# Antibody substitutions against an HTH arsR-type domain-containing protein

Target sequence: MALTEGPLDLDRAGRLAGTFKALGDPVRLRLLSMIASAADGEICVCDLTEAFSLTGPTISHHLRILREAGLVHGTRRGTWVYYRALPAELTRLAGVLVADRAALTPA

Starting antibody Fv: VH: EVQLVQSGAEVKKPGSSVKVSCKASGYTFTDYYMHWVRQAPGQGLEWIGEIIPENGRTKYNQKFKDRATLTVDKSTSTAYMELSSLRSEDTAVYYCARMDWDDDRVVFDVWGQGTLVTVSS VL: DIQMTQSPSSVSASVGDRVTITCKASQSIYDFLAWYQQKPGKSPKLLIYKGGNLASGVPSRFSDSGSGTDFTLTISSLQPEDFATYFCQQVYSEPLTFGGGTKVEIK

Here is the predicted structure of the unmutated complex.
Amino acid sequence: MALTEGPLDLDRAGRLAGTFKALGDPVRLRLLSMIASAADGEICVCDLTEAFSLTGPTISHHLRILREAGLVHGTRRGTWVYYRALPAELTRLAGVLVADRAALTPA
Amino acid sequence: EVQLVQSGAEVKKPGSSVKVSCKASGYTFTDYYMHWVRQAPGQGLEWIGEIIPENGRTKYNQKFKDRATLTVDKSTSTAYMELSSLRSEDTAVYYCARMDWDDDRVVFDVWGQGTLVTVSS
Amino acid sequence: DIQMTQSPSSVSASVGDRVTITCKASQSIYDFLAWYQQKPGKSPKLLIYKGGNLASGVPSRFSDSGSGTDFTLTISSLQPEDFATYFCQQVYSEPLTFGGGTKVEIK
């Protein structure tokens, strides 16, 4: 539901704010981009950590924030966790920001 | 019981190489990062690098990048650290340590007993 | 590289004393700090990990406070087994770096 369709109640504003905060970090944006563009539809945490000069625990911290915000899903396969993006959640978040030009134009 | 058991002390001459082993037991070897750290006599701790046992990928402290090589043998659950072109300042106790970042709650939770490497002419 | 400056370098204390050890990072490491105890001839033992959490089997007299750049390890009532050297370590970025250590000695 777009912001222009009506005022948000407090609970929904709180959940949306949490999701936007999860995206409001360059490491997390880059992680999400890598996960969402992975050729096989998913990517190992081990491959994600190689792209950064951050430690494994730091990468896991950022992934947890994305996961708790509902933007990615992790699946343990033997040794390692593989991450995939959640396209329904990304689409819903994009839909919140899509504005109808008529709704924003003053009378 | 989770254990990391390292190979025994070594005495080496300058210019040679040393290879220290670290055998893991009591846990799934490929579930954890393996790190190597050294401690010169009477000094603090210095990070050498890490290896991901699952795929063999490594990261090194830039100080050691040209001389250190980290490897694993998954079939024996053993990690190795090789340091080449040894100098007297490489005299130290070398530790392996596992890092559990899957849980995100523990850093270097299990250490090997240490391997003294002495470099002298 | 993130430098970790630990102070004091040594402390003389009696059983029952409150001991504090400080650790300062040259840049923010958020809460990505660990504390280790090392006794002579032994390998380091994890005391406290990221977020001020006690490792398994560590007594509650050990605690951590701080975030960002300034951290403090506190031993609320020193016991005979606590005479050791203590190190902090940042686990935020590579290379991983340690404080210079604080030796806690019996007075």

The site on this HTH arsR-type domain-containing protein includes helices and loops from C44 to R64, and a mostly strand region from R76 to Y82. The heavy chain reaches both parts, while the light chain lies along target S53 to H61. Numbering is sequential along each chain shown and follows no antibody scheme.

All structures and binding outcomes here are computer predictions, not measurements. Each round modifies the baseline, meaning the best design so far.

## Round 1

What does Y to N at heavy-chain position 33 do? The substitution is predicted to be harmless, and the baseline stays. In CDR-H1, Y33 rests against target W80. The variant cannot be placed reliably on the target, so contacts do not explain the tolerance.

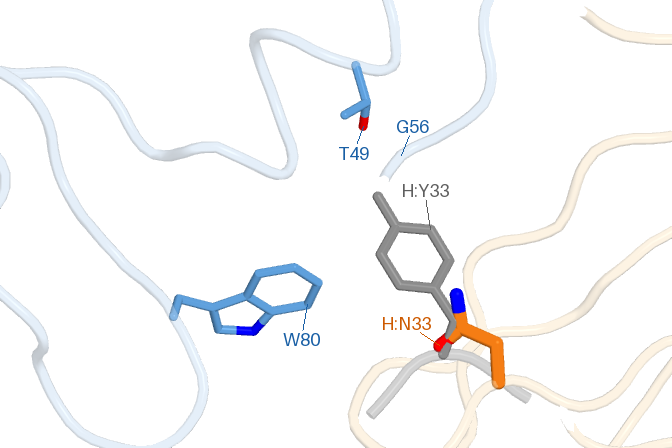
Y to N at heavy-chain position 33, with the old side chain gray, the new one orange, and target T49, G56 and W80 blue. Dashes in these pictures mark polar contacts in a single prediction; the text counts only contacts that most of the models share.

## Round 2

What about Y to G at heavy-chain position 33 with F to L at light-chain position 32? The pair is predicted to be harmful and is dropped. It removes the heavy-chain ring touching target W80 and the CDR-L1 ring touching target T58 and H61. The new arrangement is uncertain, and this round cannot separate the two effects.

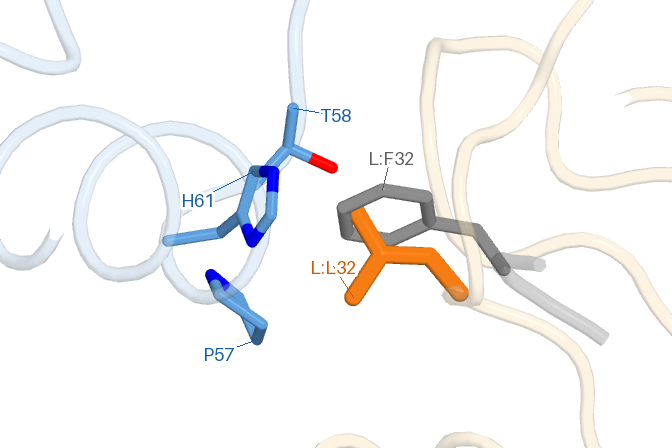
F to L at light-chain position 32, near target P57, T58 and H61.

## Round 3

Does D to N at heavy-chain position 104 matter? Predicted stability is about the same, so D104 stays. This CDR-H3 residue forms a salt bridge with target R64, which a neutral amide cannot do. The charge may be dispensable, although the variant's structure is too uncertain to check.

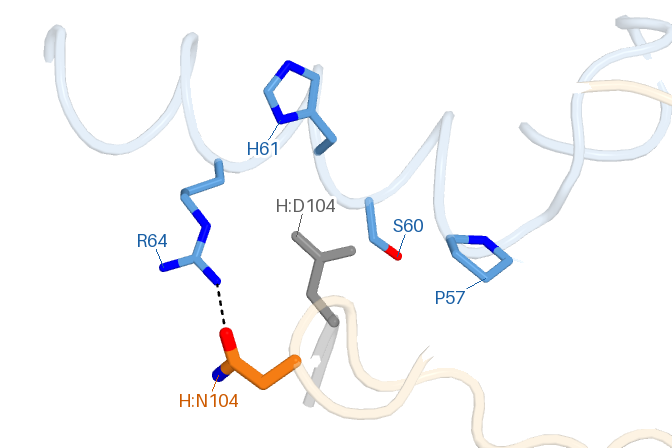
D to N at heavy-chain position 104, near target S60, H61 and R64.

## Round 4

How does E to M at heavy-chain position 54 fare? It is predicted to be harmless, and is not adopted. In CDR-H2, E54 lies against target T79 and W80. Methionine keeps only W80, while heavy-chain D31 gains a hydrogen bond to T79. Simply making this side chain hydrophobic seems to add little.

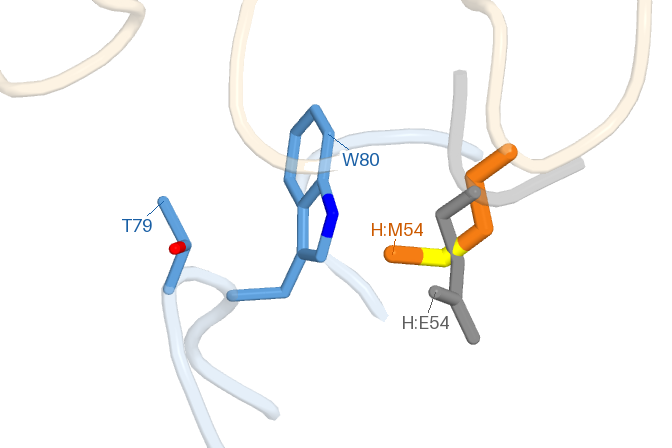
E to M at heavy-chain position 54, beside target T79 and W80.

## Round 5

And E to Y at heavy-chain position 54? This is predicted to stabilize the complex and becomes the baseline. Tyrosine gives up target T79, keeps W80, touches C46 and hydrogen-bonds to Y82. Nearby, the heavy-chain T30 backbone gains a hydrogen bond to target W80, and heavy-chain D31 gains one to target T79. A ring tipped with a hydroxyl probably suits this patch because it offers both nonpolar surface and a polar partner.

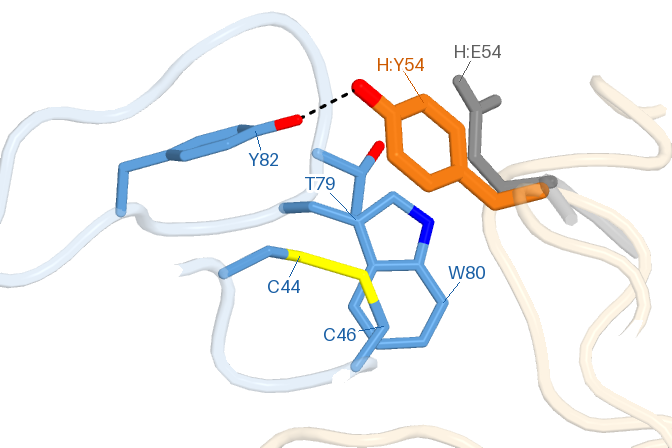
E to Y at heavy-chain position 54, among target C46, T79, W80 and Y82.

## Round 6

What follows from S to T at light-chain position 93? The predicted effect is neutral, and serine stays. In CDR-L3, S93 only grazes target S53, L54 and T55, whereas threonine hydrogen-bonds to the S53 backbone. Heavy-chain D104 gains a salt bridge to target R64, but heavy-chain W101 loses target T79 and V81. These changes may offset each other.

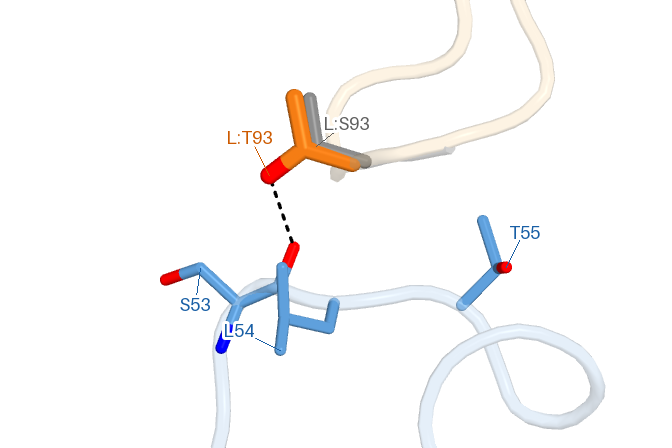
S to T at light-chain position 93, alongside target S53, L54 and T55.

## Round 7

What does F to L at light-chain position 32 do alone? It is predicted to destabilize the complex, so F32 remains. No reliable structure emerges, but leucine plausibly cannot replace a flat ring against target T58 and H61. This substitution could account for round 2, leaving glycine's effect unknown.

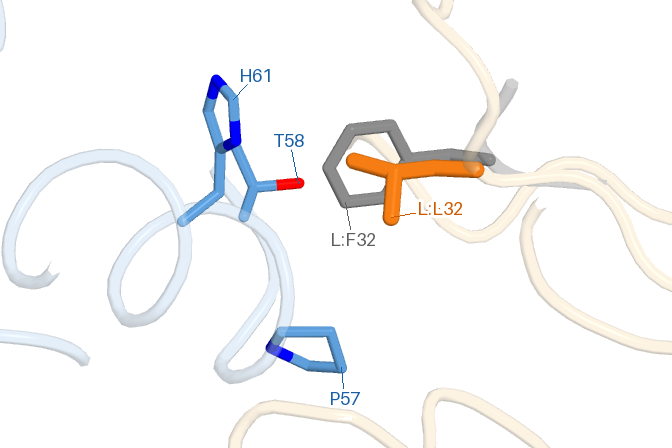
F to L at light-chain position 32, with target P57, T58 and H61.

## Round 8

Does S to H at light-chain position 93 make a difference? It is predicted to be harmless, leaving the baseline unchanged. Where serine makes only glancing contact, histidine leans on target S53 and L54 and hydrogen-bonds to the S53 backbone. As with threonine, added contact brings no clear predicted benefit.

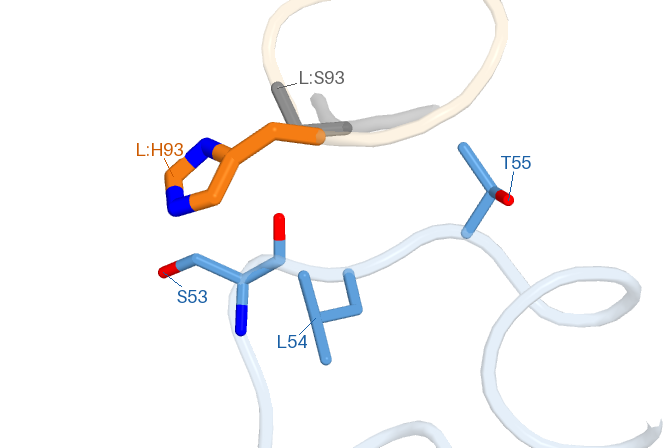
S to H at light-chain position 93, beside target S53, L54 and T55.

## Round 9

What happens with Y to L at heavy-chain position 54 and K to L at light-chain position 50? Together they are predicted to be harmful, and neither is kept. Heavy-chain L54 retains target W80 but loses C46 and Y82, and heavy-chain N55 loses its hydrogen bond to the C46 backbone. In CDR-L2, K50 only brushes target H61, and its replacement makes no lasting contact. The heavy-chain losses look more important, but the pair cannot establish that.

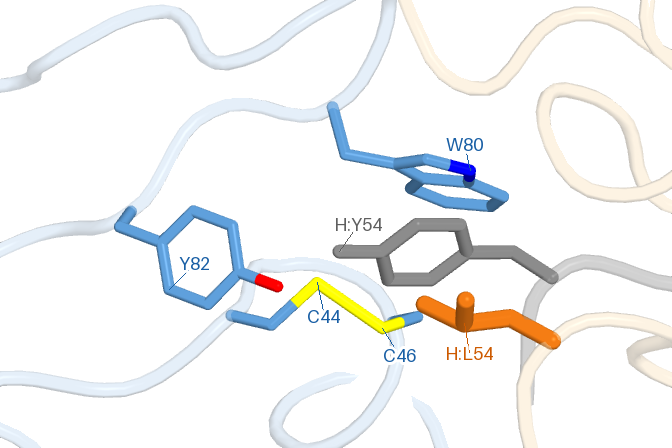
Y to L at heavy-chain position 54, near target C46, W80 and Y82.

## Round 10

How about E to T at light-chain position 94? The substitution is predicted to be helpful and is carried forward. The backbone hydrogen bond to target S53 survives, while packing shifts from target S53 and L54 to T55. A short, neutral side chain may fit this loop better than a long, charged one.

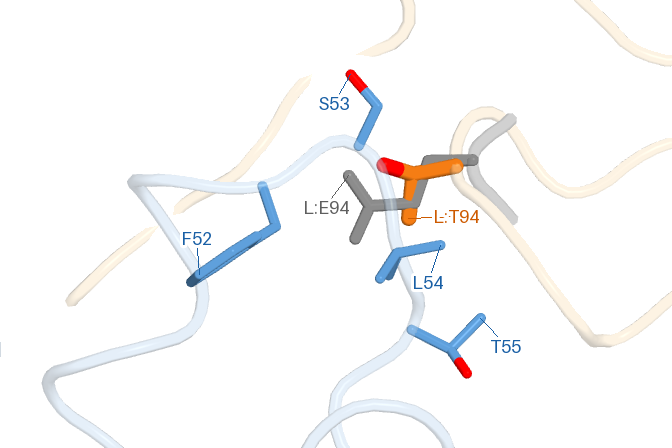
E to T at light-chain position 94, along target F52 to T55.

## Round 11

What comes of N to F at heavy-chain position 55? It is predicted to destabilize the complex and is set aside. In CDR-H2, N55 hydrogen-bonds to target D47 and the C46 backbone. Phenylalanine touches target C46 and W80 but cannot make those bonds. Heavy-chain I52 and Y54 also lose C46, and heavy-chain T30 loses its bond to W80, suggesting that the ring crowds its neighbors.

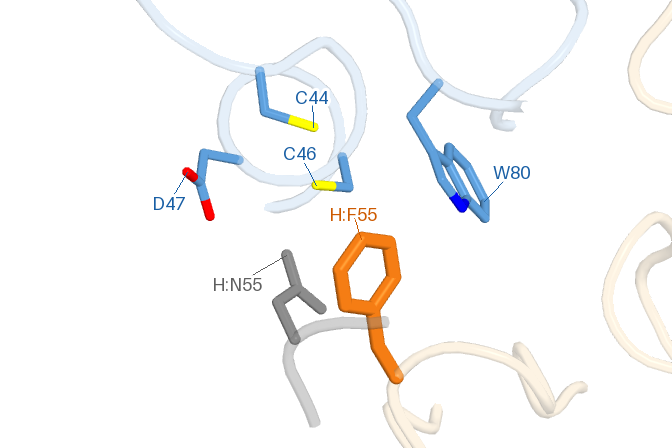
N to F at heavy-chain position 55, with target C46, D47 and W80.

## Round 12

How do N to K at heavy-chain position 55 and Y to N at light-chain position 92 fare together? The combination is predicted to be harmful, so the baseline holds. Heavy-chain K55 forms a salt bridge with target D47 but gives up the C46 backbone bond. Light-chain N92 still hydrogen-bonds to target T55 and T58, yet lacks tyrosine's packing against L54 and T58. Light-chain S93 loses L54 too. Either substitution, or both, could be responsible.

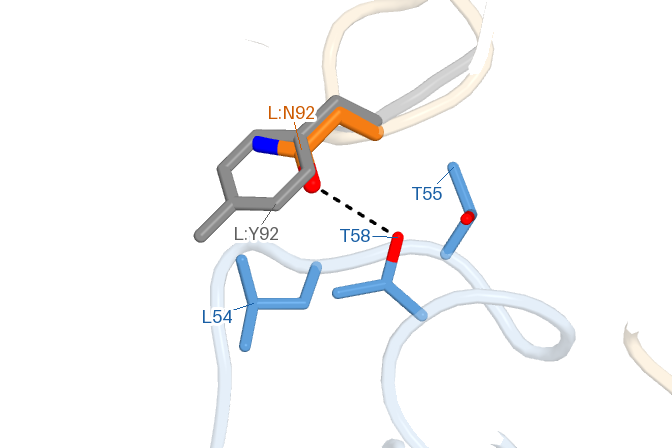
Y to N at light-chain position 92, beside target L54, T55 and T58.

## Round 13

What is the effect of Y to T at heavy-chain position 33? Threonine is predicted to be helpful and joins the baseline. Tyrosine lay against target G56 and W80, while threonine scarcely reaches W80. Heavy-chain W101, however, trades target T79 and V81 for V45, T49 and G56, so the benefit may come from letting it resettle. Small size alone is an unlikely explanation, since asparagine was neutral on an earlier baseline.

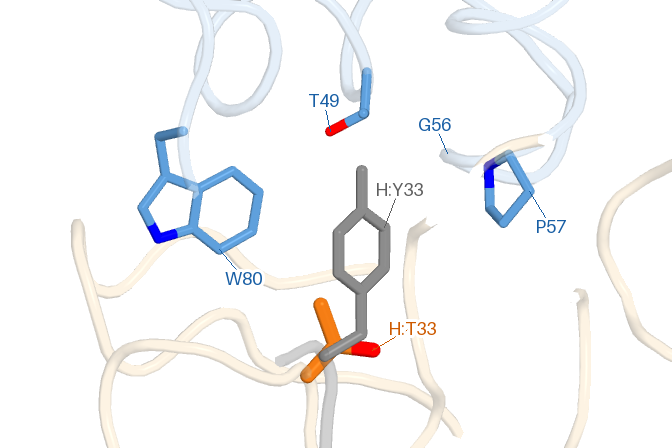
Y to T at heavy-chain position 33, near target T49, G56 and W80.

## Round 14

What does Y to L at heavy-chain position 54 do by itself? Leucine is predicted to destabilize the complex, and tyrosine stays. Again it holds target W80 but loses the C46 contact and the hydrogen bond to Y82. Taken with methionine's result, this suggests that hydrophobic contact with W80 is only part of tyrosine's contribution.

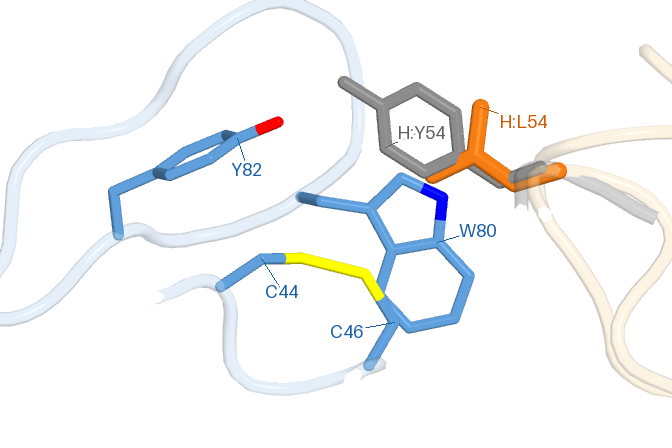
Y to L at heavy-chain position 54, among target C44, C46, W80 and Y82.

## Round 15

What if the heavy chain takes T to Y at position 58 and K to Y at position 59? This is predicted to be very harmful, and both are discarded. Heavy-chain T58 only skims target E50, but K59 donates hydrogen bonds to the backbone of target T49, F52 and L54. Tyrosine is unlikely to reproduce that network. Still, the variant has no dependable structure, and neither substitution is tested alone.

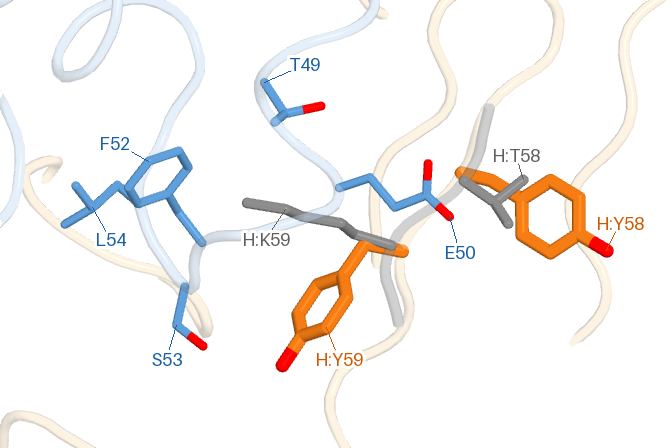
T to Y at heavy-chain position 58 and K to Y at position 59, near target T49, E50, F52 and L54.

## Round 16

What do D to N at position 100 and V to G at position 107 do in the heavy chain? They are predicted to stabilize the complex, and both are kept. Before and after, position 100 hardly meets target P57 and position 107 has no persistent target contact. Elsewhere, the heavy-chain W101 backbone gains a hydrogen bond to target S60, and heavy-chain D103 and light-chain F32 settle against target P57, while light-chain T94 loses target T55. The pair may act indirectly by reshaping CDR-H3, and neither can be credited alone.

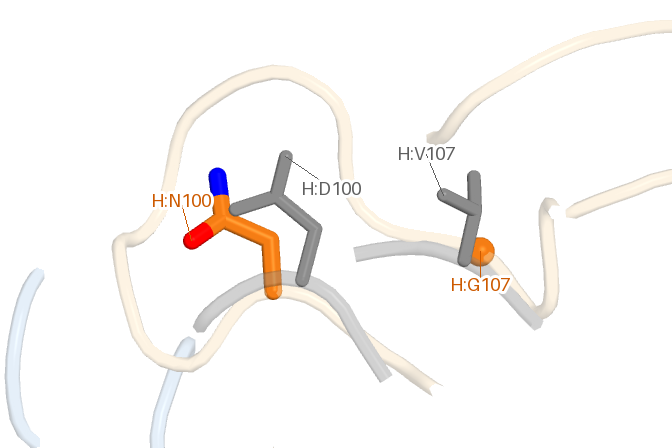
D to N at heavy-chain position 100 and V to G at position 107, with no target residue close enough to draw.

## The best design overall

The design from round 16 is predicted to form a far more stable complex than the start, and its interface is modelled with confidence. It carries heavy-chain T33, Y54, N100 and G107, plus light-chain T94.

Its sequence: VH: EVQLVQSGAEVKKPGSSVKVSCKASGYTFTDYTMHWVRQAPGQGLEWIGEIIPYNGRTKYNQKFKDRATLTVDKSTSTAYMELSSLRSEDTAVYYCARMNWDDDRVGFDVWGQGTLVTVSS VL: DIQMTQSPSSVSASVGDRVTITCKASQSIYDFLAWYQQKPGKSPKLLIYKGGNLASGVPSRFSDSGSGTDFTLTISSLQPEDFATYFCQQVYSTPLTFGGGTKVEIK

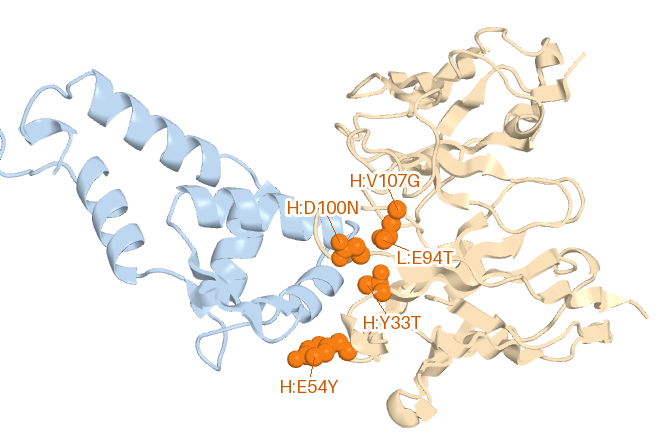
The whole final complex, with the target pale blue, the binder pale orange, and side chains that differ from the start as orange spheres.

## What this target wants

At target C46, W80 and Y82, the predictions favor a ring that can also hydrogen-bond, as heavy-chain Y54 does. Beside it, they favor a compact polar residue, heavy-chain N55, for target C46 and D47. Against target T58 and H61, they favor the aromatic light-chain F32. Threonine is preferred at heavy-chain 33 and light-chain 94.

Heavy-chain K59, a donor to the target backbone, and the aromatic light-chain Y92 look worth keeping, as do heavy-chain N100 and G107 together, though this evidence comes only from paired substitutions. Heavy-chain W101 supplies nonpolar packing and heavy-chain R57 pairs with target D47 and E50, but neither is varied. Light-chain 93 tolerates threonine or histidine, and heavy-chain 104 tolerates asparagine.

The predictions argue against leucine at heavy-chain 54 or light-chain 32, phenylalanine at heavy-chain 55, and especially tyrosines at heavy-chain 58 and 59 together.